# Binder swaps against a DUF83 domain-containing protein

The target is a DUF83 domain-containing protein from Bacteroidales, and the binder is a small single-chain protein.

Target sequence: MIGELAQHLFPGGVDASHILRGECFVDKFKMSLPFNLKQHSWIENTKVAIKNNLPIYEAAFVFEDVFAAVDILTYTDNGFVAYEVKSSTDITDTFILDNALQYYVISNNLKLSDFVLIYLNKDYIAELNIPLDQLTIDNCDITKLFVKESVLDKILPIQYKVKSDIVRFKNIQKVGEPKIKRGDHCSIPYECAFIDYCSRY

Starting binder sequence: MSLTLIMRVAEYDGRRYDVMSAFDHEGRWRSLAVLEEARNRSFVARSDDGRELIPQEPPRGEPIPPAEVRAVRRAL

Predicted structure:
């Protein structure tokens, strides 16, 4: 929604989240939810798109088994620039931590010369007085709507922590798997077949 | 919420599975997803506290039984 609106700042790009070959459309989950499991196609579409020096929307990468995607990736003579779009008027420490992880993954796949947050211009939002979920290309000036701010200086110093955390999480996978709760969701009145599967365990 | 997504490919019983785990910043294991593309089957589970994964209805296909999910994970 806001992320799609920000794509218009970088026109003529390729959306890597779609399966271009075979003309299949793939729905995806948000990053906070279980992911649509076509990640291999997403990563491969990104690899193909990188060769064209056009903007890439929803660029996806993997490094050391860690998956990350970014809203917009652009080519420059000095390397690629990553842009992450937030529906906020302020930058928070949580955004910086998320961007630091994205940078770790992406910069190990290609030369990444900058990492830029795109967020909402507080003064223009107040002037428009339009609910965020109703903003469109036709009812606002996107060049006034968005502020661009490099956060590279904030994310570079914490790269050591990102690496350390990834090692720690991989160790948890080896030794600390949570129990899978048997069948409680299967007591919902719609379907009982899953309870039968869960009860065999 | 800030999540680290770790993805792997597992082979179990002659079948290929894509596996994704999500960790929060504190290292809690917040979700597990397993997909068998060839049969359009998936298993998804989430946790509020990182102690217990609660199976969720998959968005498509018949779910992979939890015992098969555990076998896939042991094959990793």
């Amino acid at each position: 929604m806001i992320g799609e609106l920000a794509q218009h700042l970088f026109p003529g790009g390729v959306d890597a989240s779609h399966i271009l070959r075979g003309e299949c459309f793939v729905d995806k989950f948000k990053m906070s939810l279980p992911f649509n499991l076509k990640q291999h196609s997403w990563i491969e579409n990104t690899k193909v798109a990188i060769k064209n020096n056009l903007p890439i929307y929803e660029a996806a990468f993997v490094f050391e088994d860690v998956f990350a995607a970014v809203d917009i990736l652009t080519y420059t003579d000095n390397g690629f620039v990553a842009y992450e779009v937030k529906s906020s008027t302020d930058i928070t420490d949580t955004f910086i931590l998320d961007n630091a992880l994205q940078y770790y993954v992406i910069s190990n796949n290609l030369k990444l010369s900058d990492f830029v947050l795109i967020y909402l211009n507080k003064d223009y939002i107040a002037e428009l007085n339009i609910p965020l979920d109703q903003l469109t290309i036709d009812n606002c000036d996107i060049t006034k709507l968005f502020v661009k701010e490099s956060v590279l200086d904030k994310i570079l110093p914490i790269q050591y922590k990102v690496k350390s955390d990834i090692v720690r999480f991989k160790n948890i996978q080896k030794v600390g798997e949570p129990k899978i709760k048997r069948g409680d969701h299967c007591s919902i009145p719609y379907e009982c077949a899953f309870i039968d599967y869960c009860s065999r365990y | 919420m800030s999540l680290t997504l770790i993805m792997r490919v597992a082979e179990y019983d002659g079948r290929r599975y894509d596996v994704m785990s999500a960790f929060d910043h504190e290292g809690r294991w917040r979700s597990l997803a397993v997909l068998e593309e060839a049969r359009n089957r998936s298993f998804v589970a989430r946790s509020d506290d990182g102690r217990e994964l609660i199976p969720q209805e998959p968005p498509r296909g018949e779910p992979i039984p939890p015992a098969e999910v555990r076998a896939v994970r042991r094959a990793l």

Every structure and outcome below is a model's computed opinion of the interface; nothing here was measured at the bench.

## p.Tyr17Phe

Problem: Tyr17 sits on the binder's second strand. The swap to phenylalanine removes only the ring's hydroxyl. How does the mutant compare with the starting design, which is the first running best?

Solution: Predicted affinity is far lower, so the starting design stays. Neither Tyr17 nor Phe17 holds a steady contact with the target, yet the binder is modelled in a different pose. The contacts do not explain why so small a change costs so much.

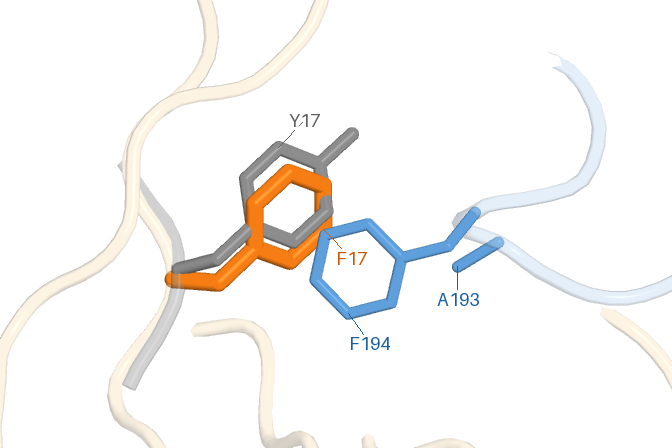
Close-up of p.Tyr17Phe near target residues Ala193 and Phe194, with the old side chain gray, the new one orange and the target's residues blue. Here and below, any dashes link polar atoms that lie close in one sampled model; the description keeps to bonds found in a majority of the models.

## p.Pro65Lys

Problem: Pro65 lies in a binder loop. What happens when this rigid, uncharged residue becomes a long, positively charged lysine?

Solution: The swap is predicted to be very harmful, and it is dropped. Pro65 had only a slight contact with target Tyr197. Lys65 hydrogen-bonds to the backbone of target Gln173, Lys174 and Gly176, but in a different overall pose. New hydrogen bonds evidently do not guarantee a better prediction; perhaps they come at the expense of the original fit.

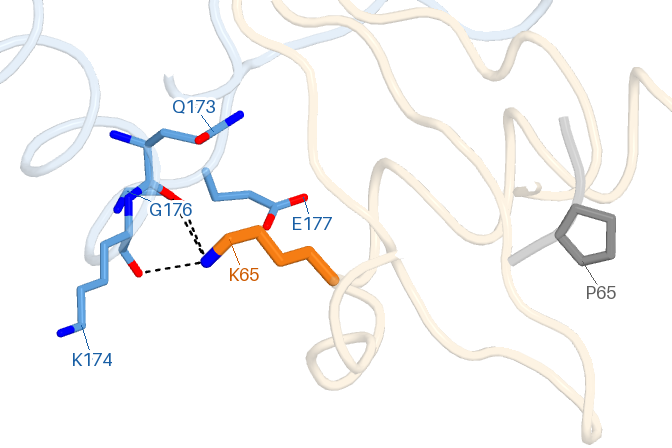
Close-up of p.Pro65Lys with target residues Gln173, Lys174, Gly176 and Glu177.

## p.Met7Leu

Problem: Met7 is on the binder's first strand. Leucine is also hydrophobic, but branched and less flexible. Can it stand in?

Solution: The mutant scores far below the running best, which is unchanged. Met7 packed against target Gln39 and Phe67, and its backbone paired with that of target Asp65. With Leu7 the model finds no placement it trusts. Leucine could in principle keep the backbone pairing, so the difference in side-chain shape may matter here, though the contacts do not prove it.

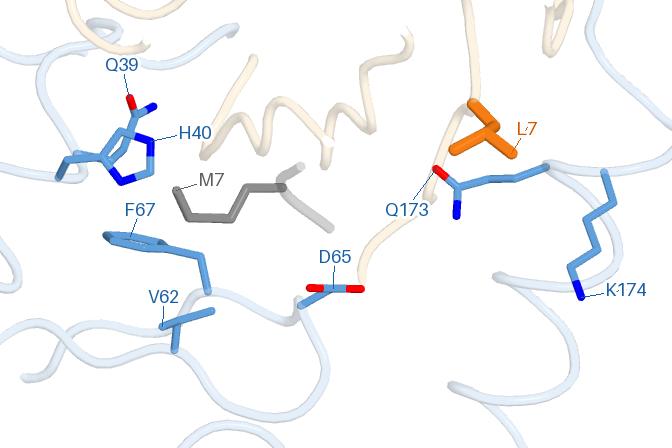
Close-up of p.Met7Leu with target residues including Gln39, Asp65, Phe67 and Gln173.

## p.His25Tyr

Problem: His25 is in a binder loop. Tyrosine is larger but still aromatic and polar. Is the exchange tolerated?

Solution: There is a large predicted loss, and histidine is kept. His25 packed against target Leu97, whereas the tyrosine mutant has no dependable pose. The bulkier ring may not fit the space beside Leu97.

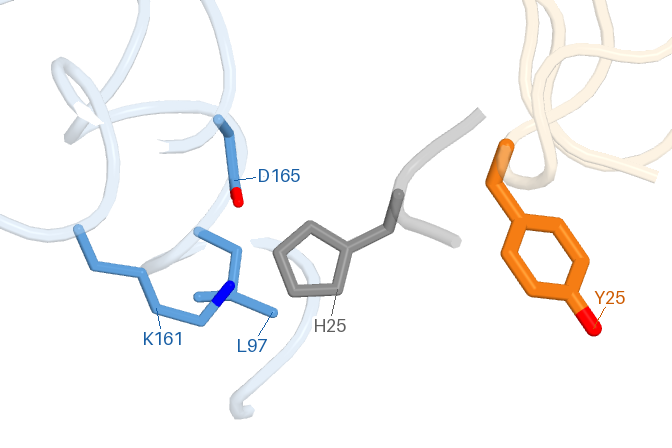
Close-up of p.His25Tyr with target residues Leu97, Lys161 and Asp165.

## p.His25Trp

Problem: At the same loop position, the swap is now to tryptophan, which is larger still. How does it fare against the unchanged running best?

Solution: Predicted binding is again much weaker, and the starting design remains in place. The histidine's packing on target Leu97 gives way to an interface the model cannot settle. Like tyrosine, tryptophan adds bulk, so size remains a plausible reason for both results.

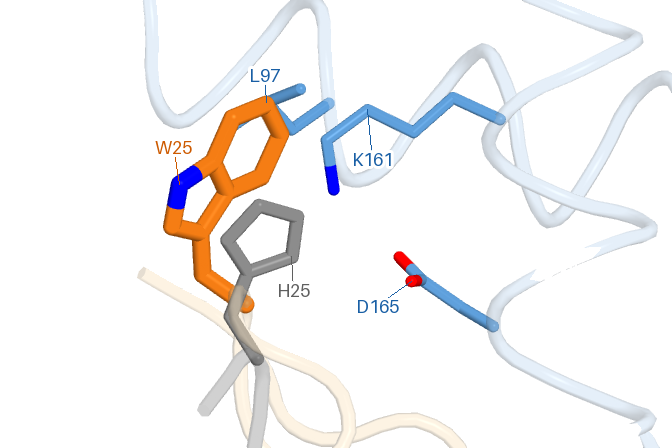
Close-up of p.His25Trp with target residues Leu97, Lys161 and Asp165.

## p.Arg51Glu

Problem: Arg51 is a binder loop residue. The swap to glutamate turns a positive charge into a negative one. Which does this part of the target prefer?

Solution: Glutamate is predicted to be helpful, by a clear margin, and this mutant becomes the running best. Arg51 only grazed target Pro178 and Lys179; Glu51 touches Lys179 just as lightly. A negative charge near that lysine probably suits better than a positive one. The pose also shifts: the backbone of His25 now hydrogen-bonds to target Arg168, Arg73 packs on Pro178, and Arg74 forms a salt bridge with Glu177, while His25 leaves Leu97.

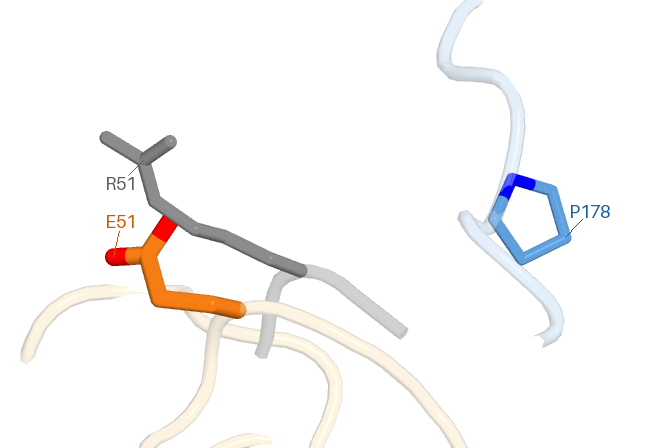
Close-up of p.Arg51Glu with target residue Pro178.

## p.Ile54Val

Problem: Ile54 lies in the same loop of the new running best. Valine is one carbon shorter. Does the trim matter?

Solution: Predicted affinity is about the same, so the swap looks harmless but is not carried forward. Ile54 packed on target Lys181 and His185; Val54 keeps only His185, as expected of a smaller side chain. Elsewhere, Arg73 gains a hydrogen bond to the backbone of target Lys174.

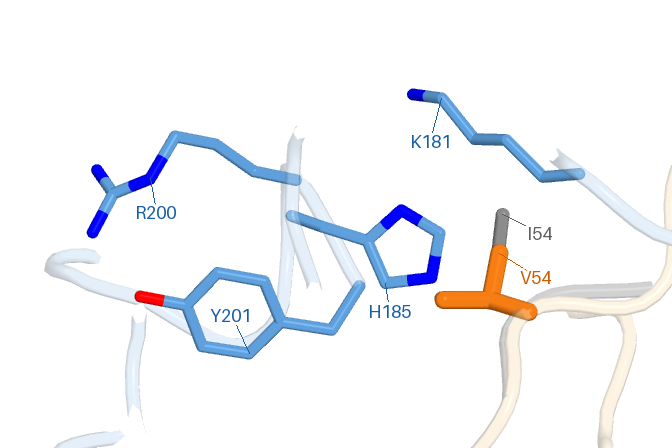
Close-up of p.Ile54Val with target residues Lys181, His185, Arg200 and Tyr201.

## p.Arg74Tyr

Problem: Arg74 belongs to the binder's helix. What follows when its positive charge is exchanged for tyrosine's neutral aromatic ring?

Solution: The mutant scores far below the running best, and arginine stays. Arg74 formed a salt bridge with target Glu177, which tyrosine cannot make. The model no longer commits to a pose, and the lost charge pairing is a likely contributor.

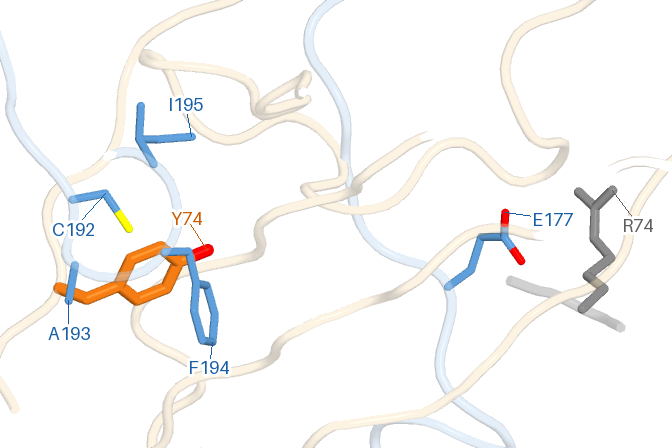
Close-up of p.Arg74Tyr with target residues including Glu177, Cys192 and Phe194.

## p.Leu76Val

Problem: Leu76 is the binder's last residue. Is valine, hydrophobic but shorter, enough at this chain end?

Solution: No: predicted binding is much weaker, and the running best is kept. Leu76 packed on target Gln173, while the valine mutant yields no reliable pose. Valine's shorter reach may be part of the reason.

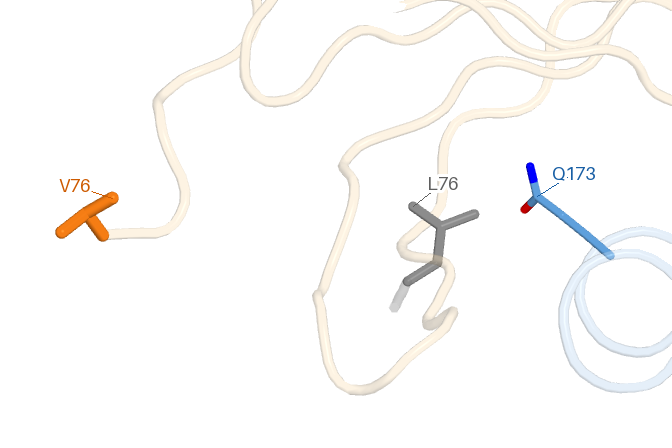
Close-up of p.Leu76Val with target residue Gln173.

## p.Leu76Met

Problem: Methionine is also hydrophobic, but longer and more flexible than leucine. Does it serve better at position 76?

Solution: This too is a large predicted loss, and leucine remains. Met76 has no steady contact with the target, so the packing on Gln173 is gone. In the shifted pose Arg8 loses its salt bridge with target Asp65, and Arg73 its hydrogen bond to the backbone of Gln173. His25 regains Leu97 and Leu35 packs on Phe35, without rescuing the prediction. Being hydrophobic is apparently not sufficient here.

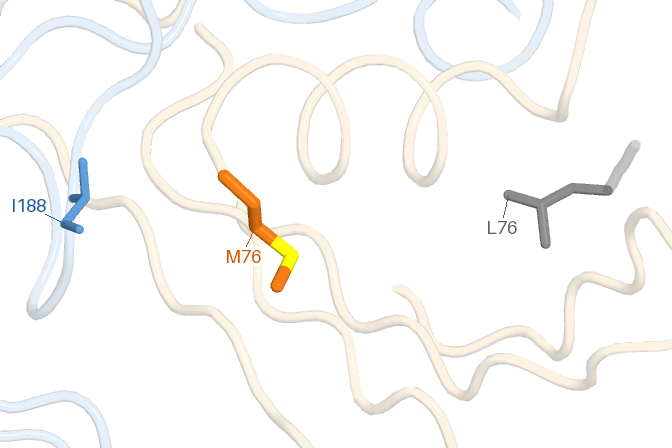
Close-up of p.Leu76Met with target residue Ile188.

## p.Pro59Thr

Problem: Pro59 is in a binder loop. Threonine is polar and leaves the backbone freer to move. What does the model make of it?

Solution: The swap is predicted to be very harmful, and proline is retained. Neither residue holds a steady target contact, but the pose shifts. Losses appear elsewhere: His25's backbone hydrogen bond to Arg168, Arg73's packing on Pro178 and Arg74's salt bridge with Glu177. Proline's stiffness may help hold the loop in shape.

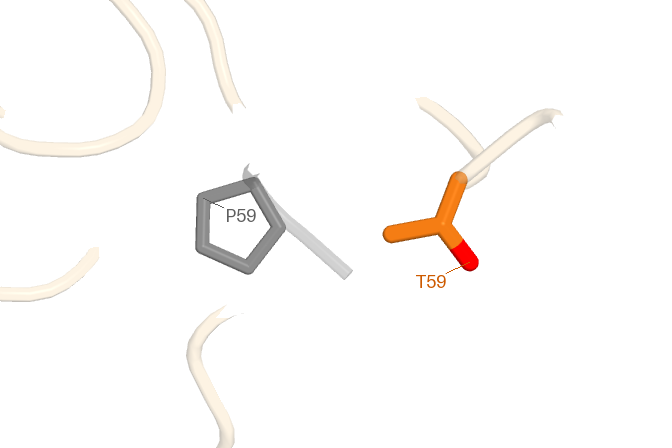
Close-up of p.Pro59Thr, with no target residue near enough to be drawn.

## p.Phe23Leu

Problem: Phe23 is on the binder's second strand. Can leucine, hydrophobic but without a ring, replace it?

Solution: Predicted affinity falls a long way, so phenylalanine stays. Its ring packed on target Phe169, Ile172 and Gln173. Without it the pose becomes uncertain, and leucine probably covers this greasy patch less fully.

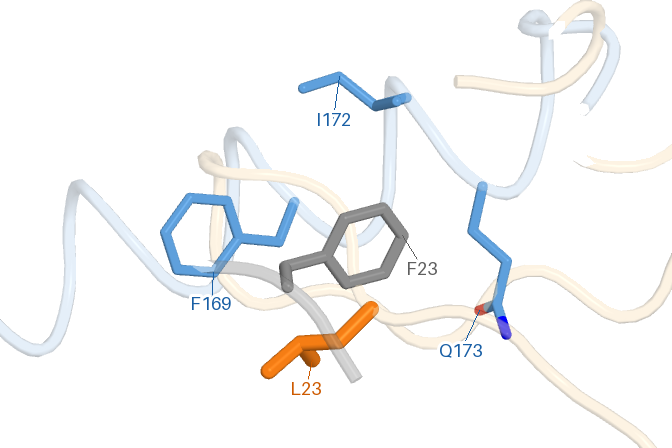
Close-up of p.Phe23Leu with target residues Phe169, Ile172 and Gln173.

## p.Met20Phe

Problem: Met20 is on the same strand. Would a rigid aromatic ring improve on methionine's flexible chain?

Solution: Far from it: the mutant scores well below the running best, which stands. Met20 had no steady target contact in that design, and with Phe20 no trustworthy pose emerges. The contacts leave this result unexplained.

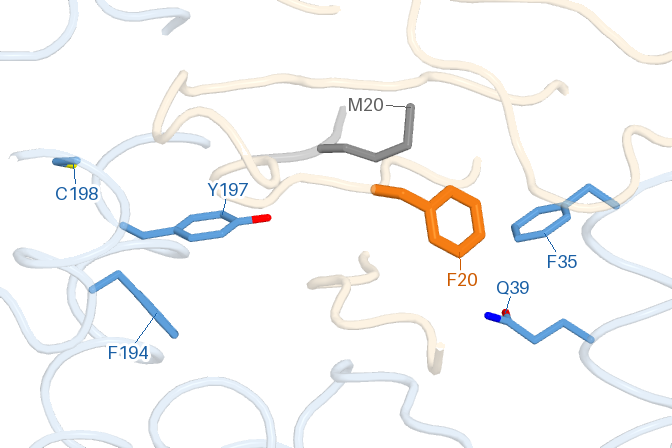
Close-up of p.Met20Phe with target residues including Phe35, Gln39, Phe194 and Tyr197.

## p.Arg8Phe

Problem: Arg8 is on the binder's first strand. The swap trades a long, charged side chain for a neutral ring. Which suits the target?

Solution: Arginine does; predicted binding with phenylalanine is far weaker, and the swap is discarded. Arg8 packed on target Asp65 and formed a salt bridge with it. Phenylalanine has no charge to offer Asp65, which may be why the modelled interface loses its certainty.

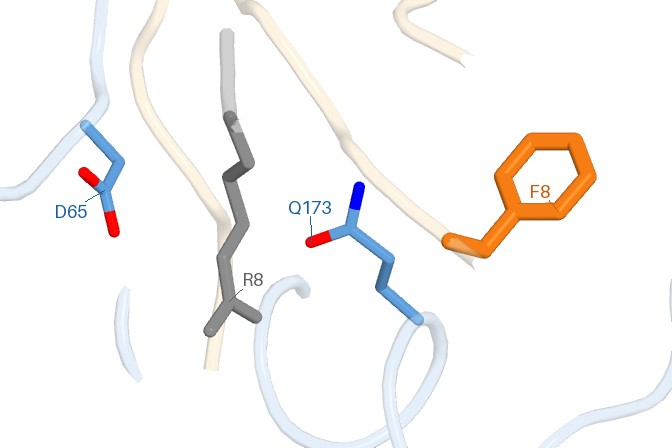
Close-up of p.Arg8Phe with target residues Asp65 and Gln173.

## p.Leu76Arg

Problem: Position 76 returns, now with a long, positively charged arginine in place of leucine. Does charge do what other hydrophobic residues did not?

Solution: It does not. The predicted loss is again large, and leucine is kept. The packing on target Gln173 is replaced by a pose too doubtful to read. Arginine is a poor stand-in for a compact hydrophobic residue, which may be reason enough.

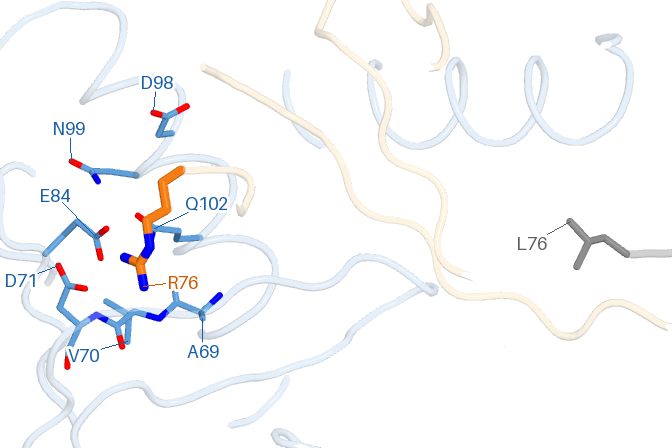
Close-up of p.Leu76Arg with target residues including Val70, Glu84, Asp98 and Gln102.

## p.Glu52Thr

Problem: Glu52 is the loop neighbor of Glu51. Threonine is smaller and uncharged. Is anything lost with the negative charge?

Solution: On balance, no: the mutant scores clearly above the running best and replaces it, with p.Arg51Glu still in place. Glu52 packed on target Lys181; Thr52 packs on Lys179, Ile180 and Lys181. The smaller side chain may allow a closer fit. The pose shifts too, so Ser2 packs on Asp98, Thr4 on Val66 and Asp18 on Phe35, while Ile6 loses Asp65, Leu53 loses Ile180 and His25 loses its backbone bond to Arg168.

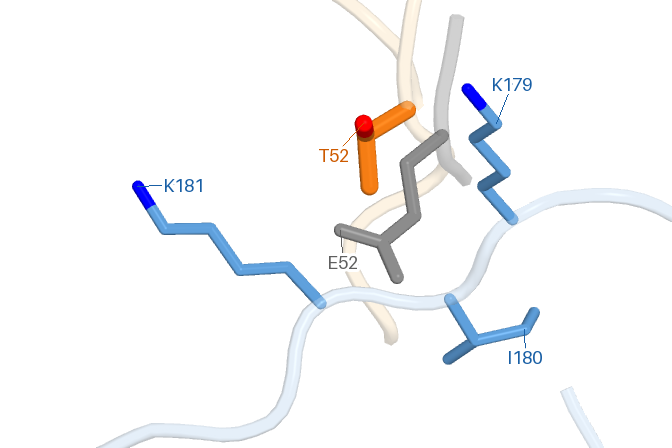
Close-up of p.Glu52Thr with target residues Lys179, Ile180 and Lys181.

## p.Ala22Arg

Problem: Ala22 is on the second strand of the updated running best. What does a long, charged arginine bring in place of a tiny side chain?

Solution: Hardly any change: the swap is predicted to be harmless, and alanine is kept. Neither residue holds a steady target contact. Small gains appear elsewhere, with His25 packing on target Asp98 and both Pro59 and Arg60 on Leu33, but they do not lift the prediction.

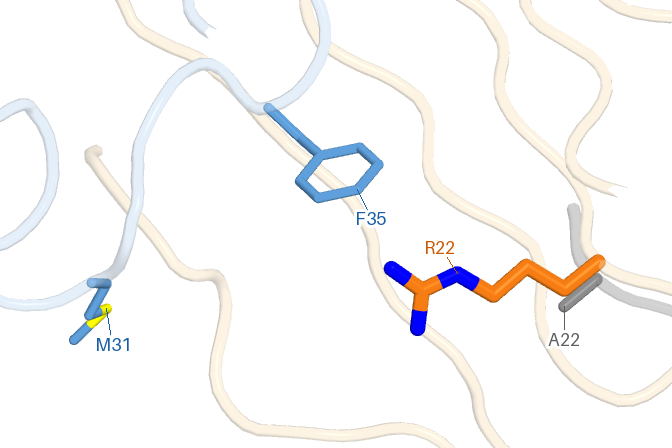
Close-up of p.Ala22Arg with target residues Met31 and Phe35.

## The overall best

The best design carries p.Arg51Glu and p.Glu52Thr, and its predicted affinity is far higher than the starting design's.

Final binder sequence: MSLTLIMRVAEYDGRRYDVMSAFDHEGRWRSLAVLEEARNRSFVARSDDGETLIPQEPPRGEPIPPAEVRAVRRAL

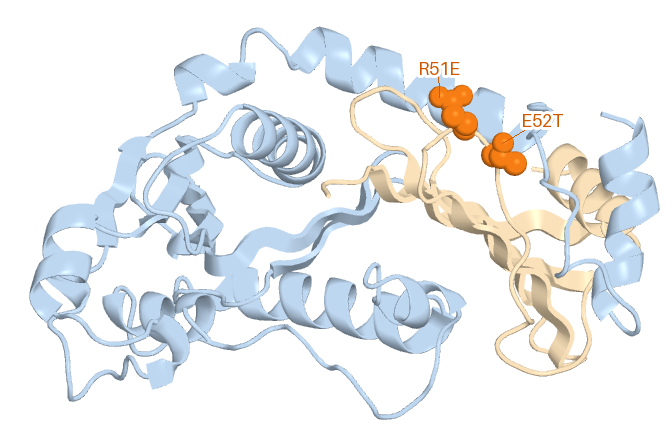
The whole final complex, with the target pale blue, the binder pale orange and the side chains that differ from the start shown as orange spheres.

## What this target wants from a binder

The predictions favor a binder whose first strand pairs backbone to backbone with target Asp65 and Phe67, through Met7 and Leu5. Met7 is best left alone, since even leucine fares badly. Beside it, position 8 needs a positive charge for Asp65, and position 74 needs one for Glu177; the neutral aromatic tried at each is predicted to be harmful.

Position 23 calls for an aromatic ring against Phe169 and Ile172. Position 76 wants leucine specifically, as shorter, longer and charged replacements all fail in the model. Histidine suits position 25 better than larger aromatics.

The loop at 51 to 54 faces the target's lysine-bearing stretch, Lys179 to Lys181. There the predictions favor glutamate over arginine at 51, but compact threonine over glutamate at 52, so more negative charge is not always better. Leu53 adds backbone pairing with Lys179 and Lys181, and position 54 accepts isoleucine or valine.

Some positions matter without a clear contact to explain it. Tyr17, Met20, Pro59 and Pro65 are best conserved, because the swap tried at each is predicted to be costly. Trp29 packs on Ile172, Gln173, Gly176 and Pro178 in the final model, but it was never varied, so its importance remains untested.